Minibinder design against a putative pre-16S rRNA nuclease

The target was the putative pre-16S rRNA nuclease from Pseudomonadota.

Target sequence: MPDNDQATPRTLLAFDFGLRRVGVAVGFPQTGTATPLQTIAWQSYDELWSRIAPLIQEWRPQRLLVGMPNLHSGEKHDLEKPIRRFAAQLEKRFDIATEFVDESYSSRDAEARLREIRRSGRKKKIDKTEIDRLAAALLIEQWMESRPPVSG

Starting binder sequence: MDEIKKKYAKLSPEGKKEYLENVKQNAKDMEHHYRQNVHKGSFSEYAKEEMKEDIKKARKLLKYLKEQEAKAAQ

This is the structural model for those sequences.
Amino acid sequence: MPDNDQATPRTLLAFDFGLRRVGVAVGFPQTGTATPLQTIAWQSYDELWSRIAPLIQEWRPQRLLVGMPNLHSGEKHDLEKPIRRFAAQLEKRFDIATEFVDESYSSRDAEARLREIRRSGRKKKIDKTEIDRLAAALLIEQWMESRPPVSG
Amino acid sequence: MDEIKKKYAKLSPEGKKEYLENVKQNAKDMEHHYRQNVHKGSFSEYAKEEMKEDIKKARKLLKYLKEQEAKAAQ
Repeated sequence: MPDNDQATPRTLLAFDFGLRRVGVAVGFPQTGTATPLQTIAWQSYDELWSRIAPLIQEWRPQRLLVGMPNLHSGEKHDLEKPIRRFAAQLEKRFDIATEFVDESYSSRDAEARLREIRRSGRKKKIDKTEIDRLAAALLIEQWMESRPPVSG
Repeated sequence: MDEIKKKYAKLSPEGKKEYLENVKQNAKDMEHHYRQNVHKGSFSEYAKEEMKEDIKKARKLLKYLKEQEAKAAQ
């Protein structure tokens, strides 16, 4: 019996992958919310996986999202191969379905959103690690906005 | 919020129960994380504020769903 509710994950983790840092956010499609979590600074892939594993254990996500620049346009990007490798290893290591999300919410958009919040007087300082994890949260927001009904 | 309410209204009775439980669990998970980490420096001020807002949204939605469940039980 097909049921669109069974295809909608309760909890997501999203990754804004970079060669030096990975921004991480958690999402809850049922409530339509996304929350920045942390930025992982890393130098080796073994270190990266050891830092991601506790997040998987804490949140038990049913779907993983990875930002991919130029996903729909098909234009080449220097990070395409590293991003594809990262996503493949995520899925292999944690056995959780992993998807790409077009980076319509770029780091520029994350900076603009944080500047708006600073202008409102809520924060005095914003650093680049906050931008990284906000960028990951924006991937989740885009995923929720562009989500088609589950085929089945 | 209005899109969520529209989607909820179209769910089967079983789907509605599952949706309510999922929202409850989402709120519990966020609240637990917040409490466990609120005093840690690694939980940034921006992340704290965003999670507080998301918890508030989840709680507001949960209140709405419980009211709808109570009305259906009348």

No measurements stand behind the structures or binding outcomes here; all are predictions.

The first candidate carried Met30Glu, in the binder's second helix, where the methionine had rested against target Phe28. On evaluation, it was predicted to bind far more weakly than the starting binder, which remained the working design. No reliable bound structure emerged. The likely problem was a charged carboxylate in place of a hydrophobic side chain covering an aromatic ring.

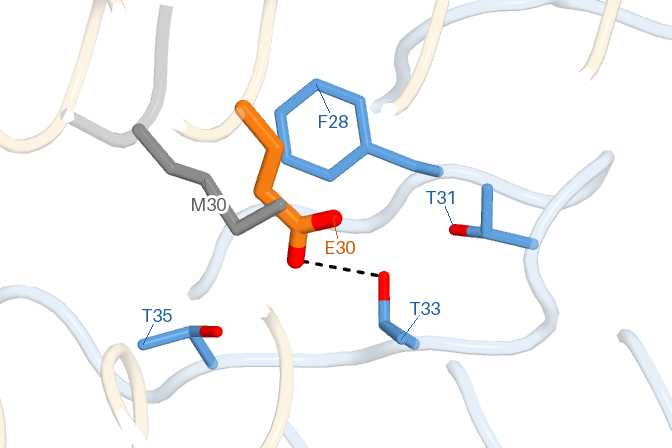
Met30Glu near target Phe28, Thr31, Thr33 and Thr35, with the old side chain in gray, the new one in orange and target residues in blue. Dashes in these pictures mark polar contacts in a single prediction; the text follows the consensus of the predictions, so the two can differ.

The next candidate combined Asn22Gln and Lys57Arg. Binder Asn22 had touched target Arg10 and Gln30, and Lys57, in the third helix, had touched target Thr33. In predicted binding, the pair underperformed the working design by a wide margin. The binder could not be placed with confidence. Both swaps kept the chemistry but added bulk, so a tight fit at either site might have been responsible.

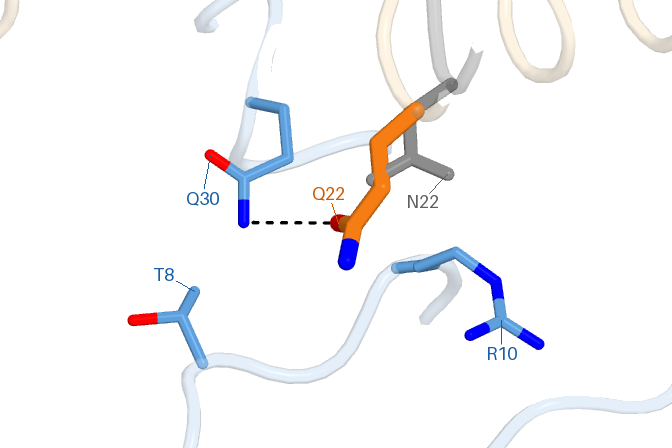
Asn22Gln with target Thr8, Arg10 and Gln30.

Tyr46Arg and Ala58Asp were made together in the third helix. The tyrosine had lain against target Pro36, Leu114, Ile117, Lys123 and Leu134, while the alanine had grazed target Thr31. Once both were introduced, the design became a much weaker binder in the prediction. Its position on the target was uncertain. Either new charge could have been costly, one facing a largely hydrophobic patch and the other replacing a small methyl group.

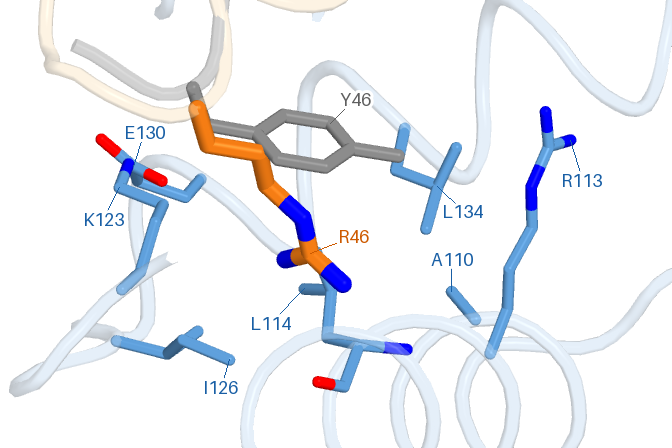
Tyr46Arg, overlaid on the earlier design's pose, with target residues including Leu114, Lys123, Glu130 and Leu134.

Glu49Asp shortened a third-helix side chain that had only brushed target Arg122. This variant was predicted to engage the target about as strongly as the working design did, and it was not kept. Asp49 brushed target Lys124 instead. Elsewhere, binder Gln25 settled against target Arg10, and binder Asn26 hydrogen-bonded to that arginine's backbone. Either acid apparently suited this peripheral site.

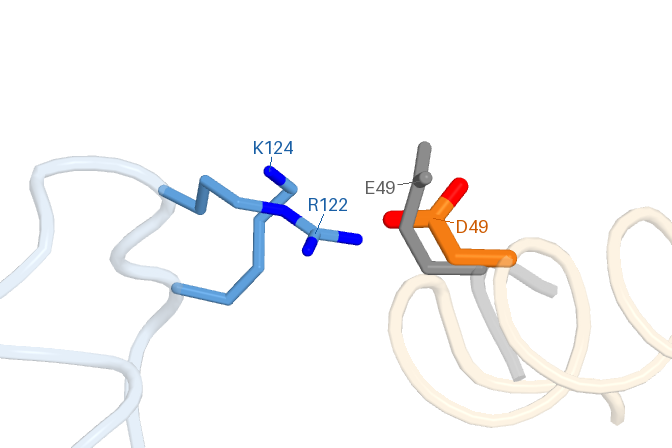
Glu49Asp with target Arg122 and Lys124.

Another candidate paired Leu11Phe with His33Tyr. Leu11, in a binder loop, had made no lasting target contact, whereas His33, in the second helix, had touched target Leu37, Glu58 and Trp59 and hydrogen-bonded to Glu58. Where these swaps were made, predicted affinity slipped. No dependable complex was obtained. The longer tyrosine may have been unable to reproduce the histidine's hydrogen bond, although the loop swap could also have mattered.

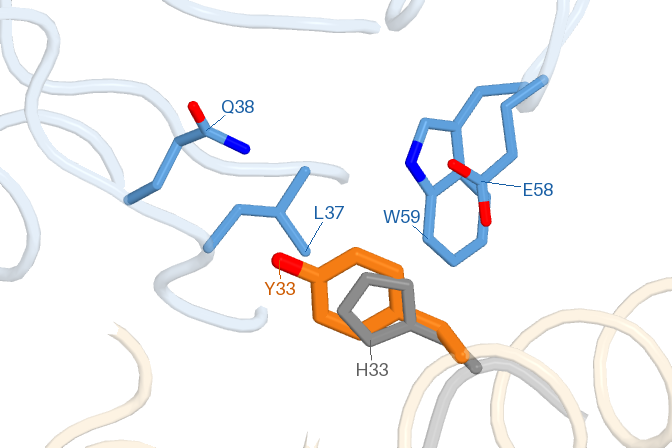
His33Tyr with target Leu37, Gln38, Glu58 and Trp59.

Gln25Trp and Ser42Leu changed two polar binder residues, one in the second helix just reaching target Arg10 and one in a loop just reaching target Arg133. The predicted outcome was a large loss of affinity. The binding arrangement was unresolved, leaving no contacts to explain it. Bulky hydrophobic groups may have been a poor match for these charged margins of the site.

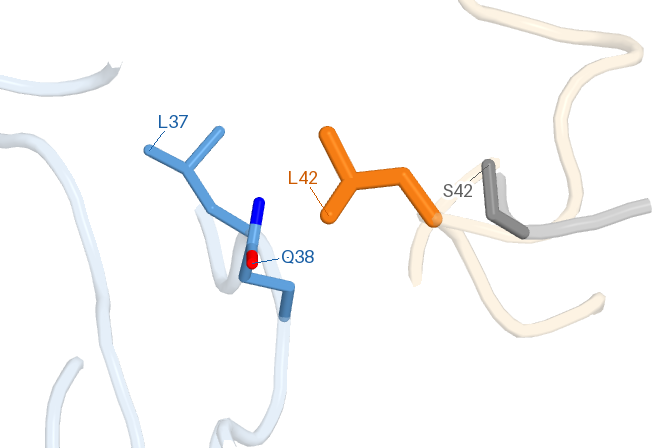
Ser42Leu, overlaid on the earlier design's pose, with target Leu37 and Gln38.

Glu53Gln and Leu61Ser both fell in the third helix. Glu53 had had no regular partner on the target, and Leu61 had leaned on target Thr31. When evaluated, this candidate was predicted to bind far more weakly than the working design. It had no well-defined position on the target. Losing the leucine's hydrophobic cover over Thr31 was a plausible cause, but the swaps were not tested separately.

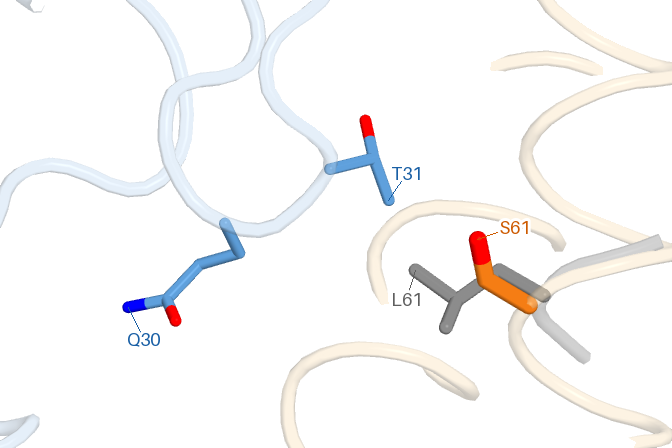
Leu61Ser with target Gln30 and Thr31.

Gln25Ser, made alone, trimmed the binder side chain that had grazed target Arg10. Its computed standing was below that of the working design. The serine made no persistent contact with the target. Glutamine's reach toward the arginine, or its greater tendency to form a helix, may have been worth more than so light a contact suggested.

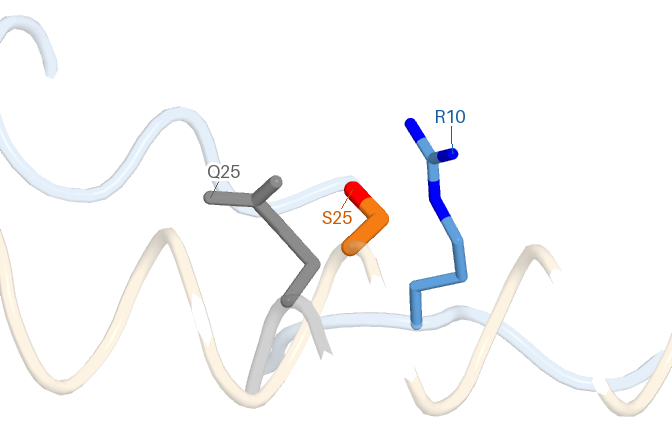
Gln25Ser with target Arg10.

Asn26Ser came together with Met51Phe. Binder Asn26 had sat against target Phe28, and binder Met51 against target Thr35 and Trp59. Once these were introduced, the modelled binder became neither appreciably tighter nor weaker, and the working design stayed unchanged. Ser26 only skimmed target Arg10, Gln30 and Thr31, while Phe51 kept the methionine's partners and added Phe28. Binder Gln25 and Ala58 gained contact with target Arg10 and Thr31 respectively, but binder Ser44 lost its hydrogen bond to target Glu130. The gains and losses may have cancelled.

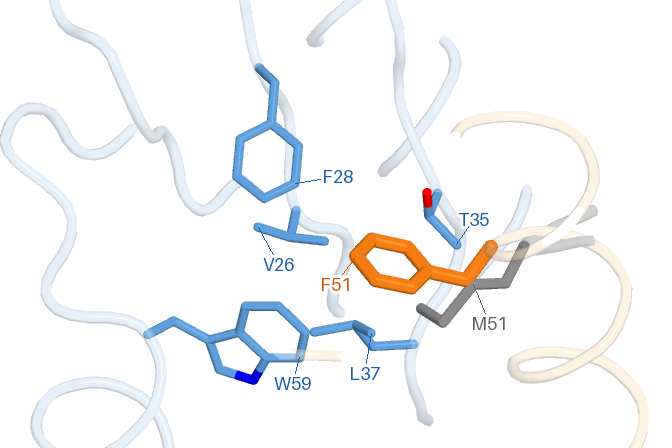
Met51Phe with target Val26, Phe28, Thr35, Leu37 and Trp59.

Met30Lys returned to the binder methionine that covered target Phe28. The variant was predicted to engage the target far less strongly than the working design did. No trustworthy placement was found. Since glutamate had fared similarly, the trouble was probably any charge at this hydrophobic contact, whatever its sign.

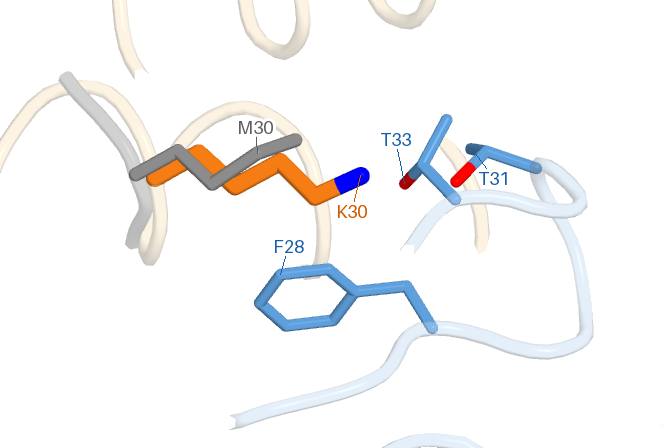
Met30Lys, overlaid on the earlier design's pose, with target Phe28, Thr31 and Thr33.

Glu45Leu and Ala47Glu altered the start of the third helix. Glu45 had made no consistent target contact, and Ala47 had lightly touched target Thr35 and Pro36. With both swaps made, expected affinity fell steeply. The bound structure was too uncertain to read. A large, charged glutamate may not have fitted the alanine's space, though a contribution from the leucine could not be excluded.

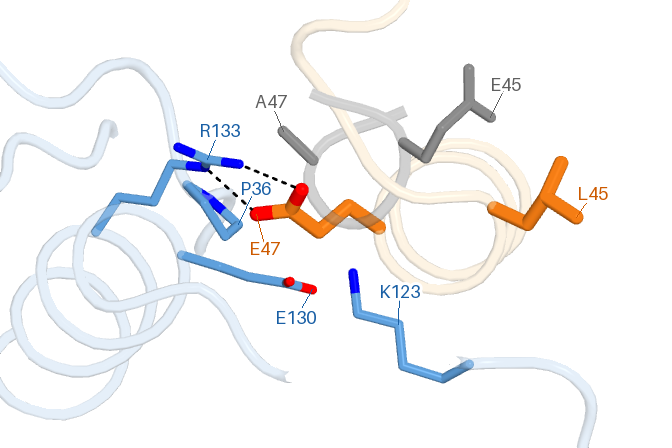
Ala47Glu and Glu45Leu with target Pro36, Lys123, Glu130 and Arg133.

Met51Leu replaced the third-helix methionine that had touched target Thr35 and Trp59. The predicted outcome was essentially no change in affinity, and the swap was not carried forward. Leu51 kept Thr35 but no longer reached Trp59, while binder Gln25 and Asn26 picked up the contacts with target Arg10 seen with Glu49Asp. Taken with the phenylalanine variant, this suggested that position 51 accepted several hydrophobic shapes.

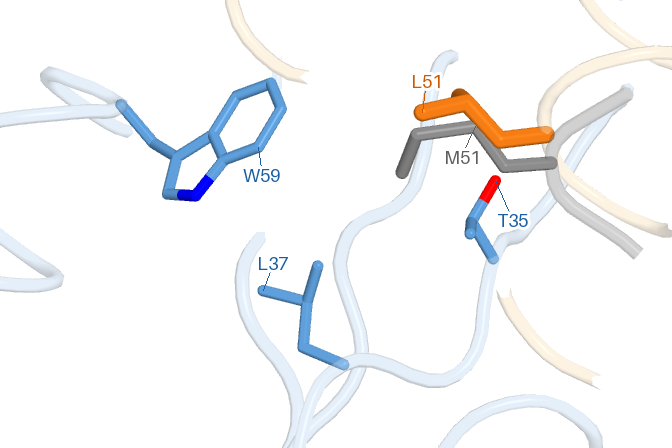
Met51Leu with target Thr35, Leu37 and Trp59.

Asp54Asn exchanged an acid for its amide in the third helix, where the aspartate had touched target Thr33 and hydrogen-bonded to target Thr35. On evaluation, this candidate was predicted to bind far more strongly, and it became the working design. Asn54 kept both contacts and added a hydrogen bond to the backbone of Ala34 in the same target strand. An amide can donate a hydrogen bond to a backbone carbonyl, which a carboxylate cannot, and is cheaper to bury, so this probably explained the gain. The contacts of binder Gln25 and Asn26 with target Arg10 also appeared, but they had brought no evident benefit in earlier candidates.

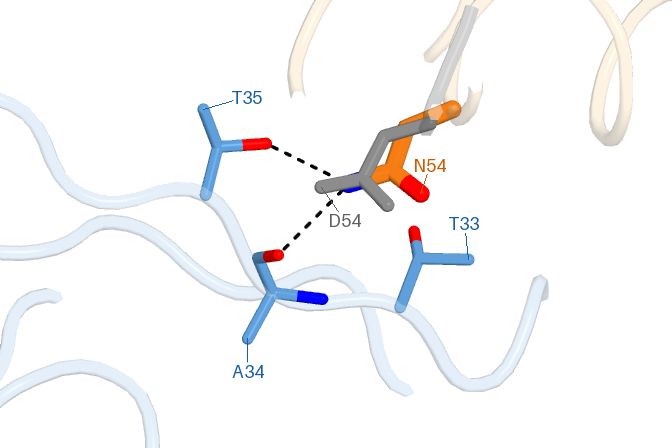
Asp54Asn with target Thr33, Ala34 and Thr35.

Tyr19Phe, made with Asn54 in place, removed the hydroxyl from a second-helix tyrosine that had lain against target Gln30 and hydrogen-bonded to its backbone. In predicted binding it roughly matched the working design, which kept the tyrosine. Phe19 held the contact with Gln30 without the hydrogen bond, so the ring alone seemed sufficient in this setting.

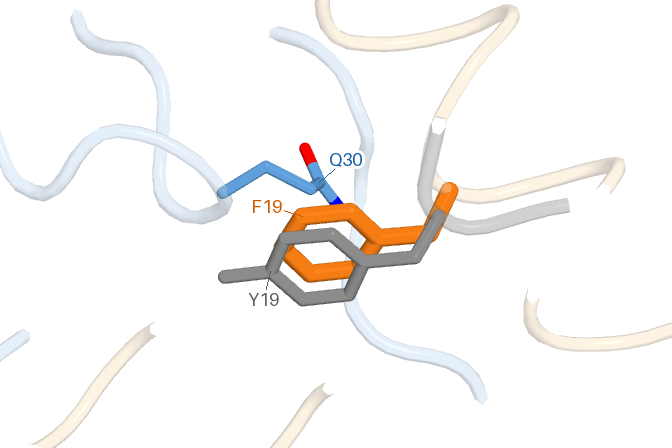
Tyr19Phe with target Gln30.

Asn26Val and Met30Leu changed two binder residues that had rested on target Phe28, with Asn26 also bonding to the backbone of target Arg10. Once they were introduced, the binder became much weaker by prediction. Both new residues still touched Phe28, and Val26 also met target Arg10 and Thr31, but the hydrogen bond was gone. That loss, or a poorer fit of the branched side chains, may have been the cause. Binder Met51 also parted from target Trp59, although Met51Leu had lost that contact without apparent cost.

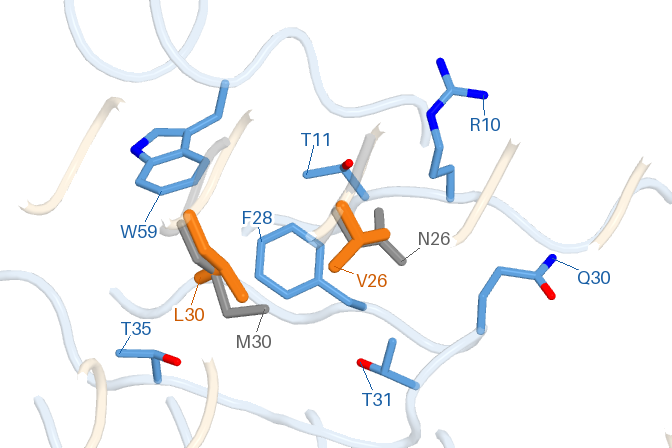
Asn26Val and Met30Leu with target residues including Arg10, Phe28, Thr31 and Trp59.

Asp29Phe was combined with Asn54Gln. Binder Asp29 had touched target Trp59, and Asn54 had held the target strand from Thr33 to Thr35. This variant was computed to engage the target far less strongly than the working design did. Its binding mode could not be established. Glutamine's extra carbon may have pushed the amide out of register with the strand, or the phenylalanine may have crowded Trp59.

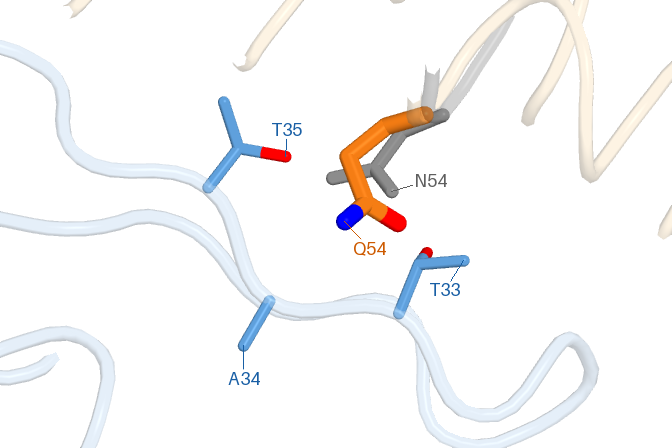
Asn54Gln with target Thr33, Ala34 and Thr35.

Lys7Asp was paired with Glu50Ala. Lys7, in the binder's first helix, had grazed target Val150, and Glu50, in the third, had lain against target Pro36. Where these swaps were made, predicted affinity climbed, and both joined Asn54 in the working design. Asp7 had no stable target contact, while Ala50 still met Pro36. Binder Asn22 gained a hydrogen bond to target Gln30, and binder Asn26 traded its bond to target Arg10 for contact and a hydrogen bond with target Thr31. Binder Val23 and Gln25 drew away from target Thr31 and Arg10 respectively. A small nonpolar group may have suited the proline better than an acid and let the binder resettle, but neither swap could be credited alone.

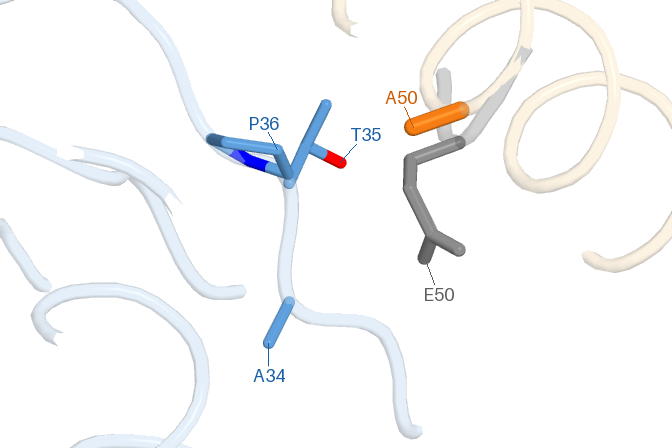
Glu50Ala with target Ala34, Thr35 and Pro36.

Tyr19Phe was then tried on this new working design, whose tyrosine still touched target Gln30 and bonded to its backbone. The predicted outcome was a large loss of affinity. As before, Phe19 kept the contact without the bond, but now binder Asn26 also lost its hydrogen bond to target Thr31, and binder Val23 returned to that threonine. The hydroxyl, dispensable earlier, may have helped hold the resettled arrangement around this target loop.

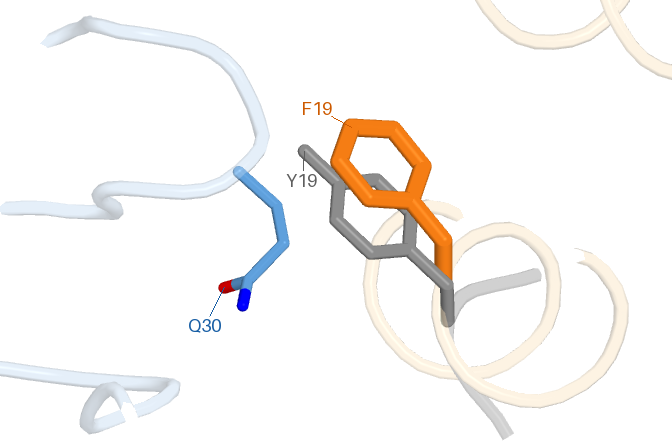
Tyr19Phe beside target Gln30.

Tyr46Phe removed the hydroxyl from the third-helix tyrosine, whose only steady target partner in the working design was Glu130. On evaluation, the candidate was predicted to bind about as strongly as the working design, and it was not adopted. Phe46 kept Glu130 and added target Pro36, Ile117 and Leu134. The wider contact brought no clear advantage, suggesting that either aromatic ring served here.

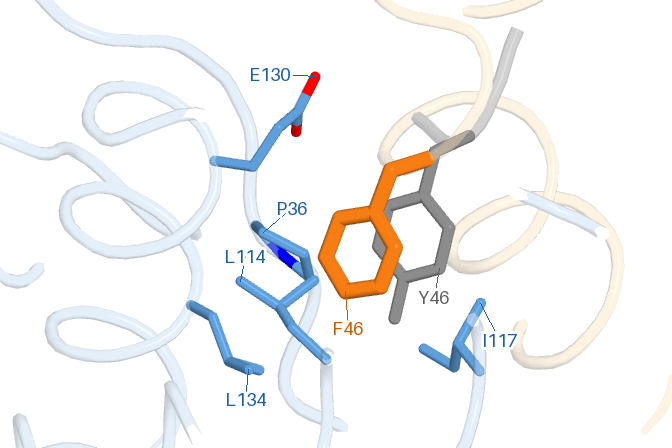
Tyr46Phe with target Pro36, Leu114, Ile117, Glu130 and Leu134.

The best design overall carried Lys7Asp, Glu50Ala and Asp54Asn. It was predicted to bind far more strongly than the starting binder, and its interface was modelled with confidence.

Final binder sequence: MDEIKKDYAKLSPEGKKEYLENVKQNAKDMEHHYRQNVHKGSFSEYAKEAMKENIKKARKLLKYLKEQEAKAAQ

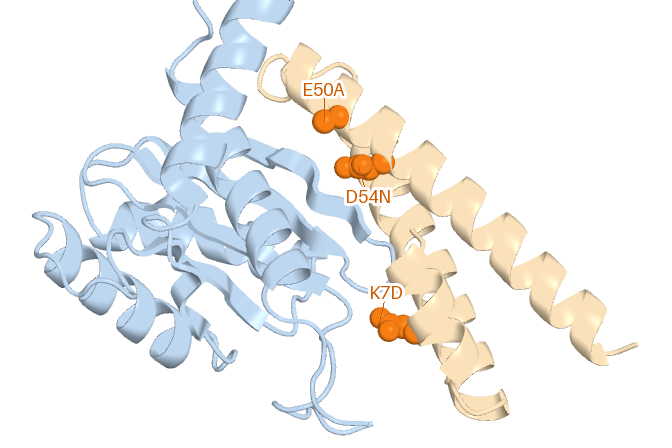
The whole final complex, with the target in pale blue, the binder in pale orange and the side chains that differ from the start as orange spheres.

Taken together, the predictions favored a binder that met the target strand from Thr33 to Pro36 with compact, uncharged side chains at its center. The clearest preference was asparagine at binder position 54, hydrogen-bonded to target Thr35 and the Ala34 backbone. Alanine at position 50, against target Pro36, was favored in company with Asp7. Position 51 accepted methionine, leucine or, alongside Ser26, phenylalanine, and position 46 accepted tyrosine or phenylalanine. On the second helix, the predictions favored methionine at position 30 over target Phe28, with Tyr19, Asn22 and Asn26 hydrogen-bonding to the target loop at Gln30 and Thr31. Binder His33, by target Glu58 and Trp59, and binder Leu61, by target Thr31, also looked worth keeping, though each was changed only as part of a pair.

The predictions argued against either charge at binder position 30, serine at 25, and removal of the Tyr19 hydroxyl once Asp7 and Ala50 were present, a reminder that a swap tolerated in one design needed retesting in the next. Less certainly, because the evidence came from paired swaps, they disfavored new charges at 46, 47 and 58, longer side chains at 22, 54 and 57, bulky hydrophobic groups at 25, 29 and 42, and valine at 26 combined with leucine at 30.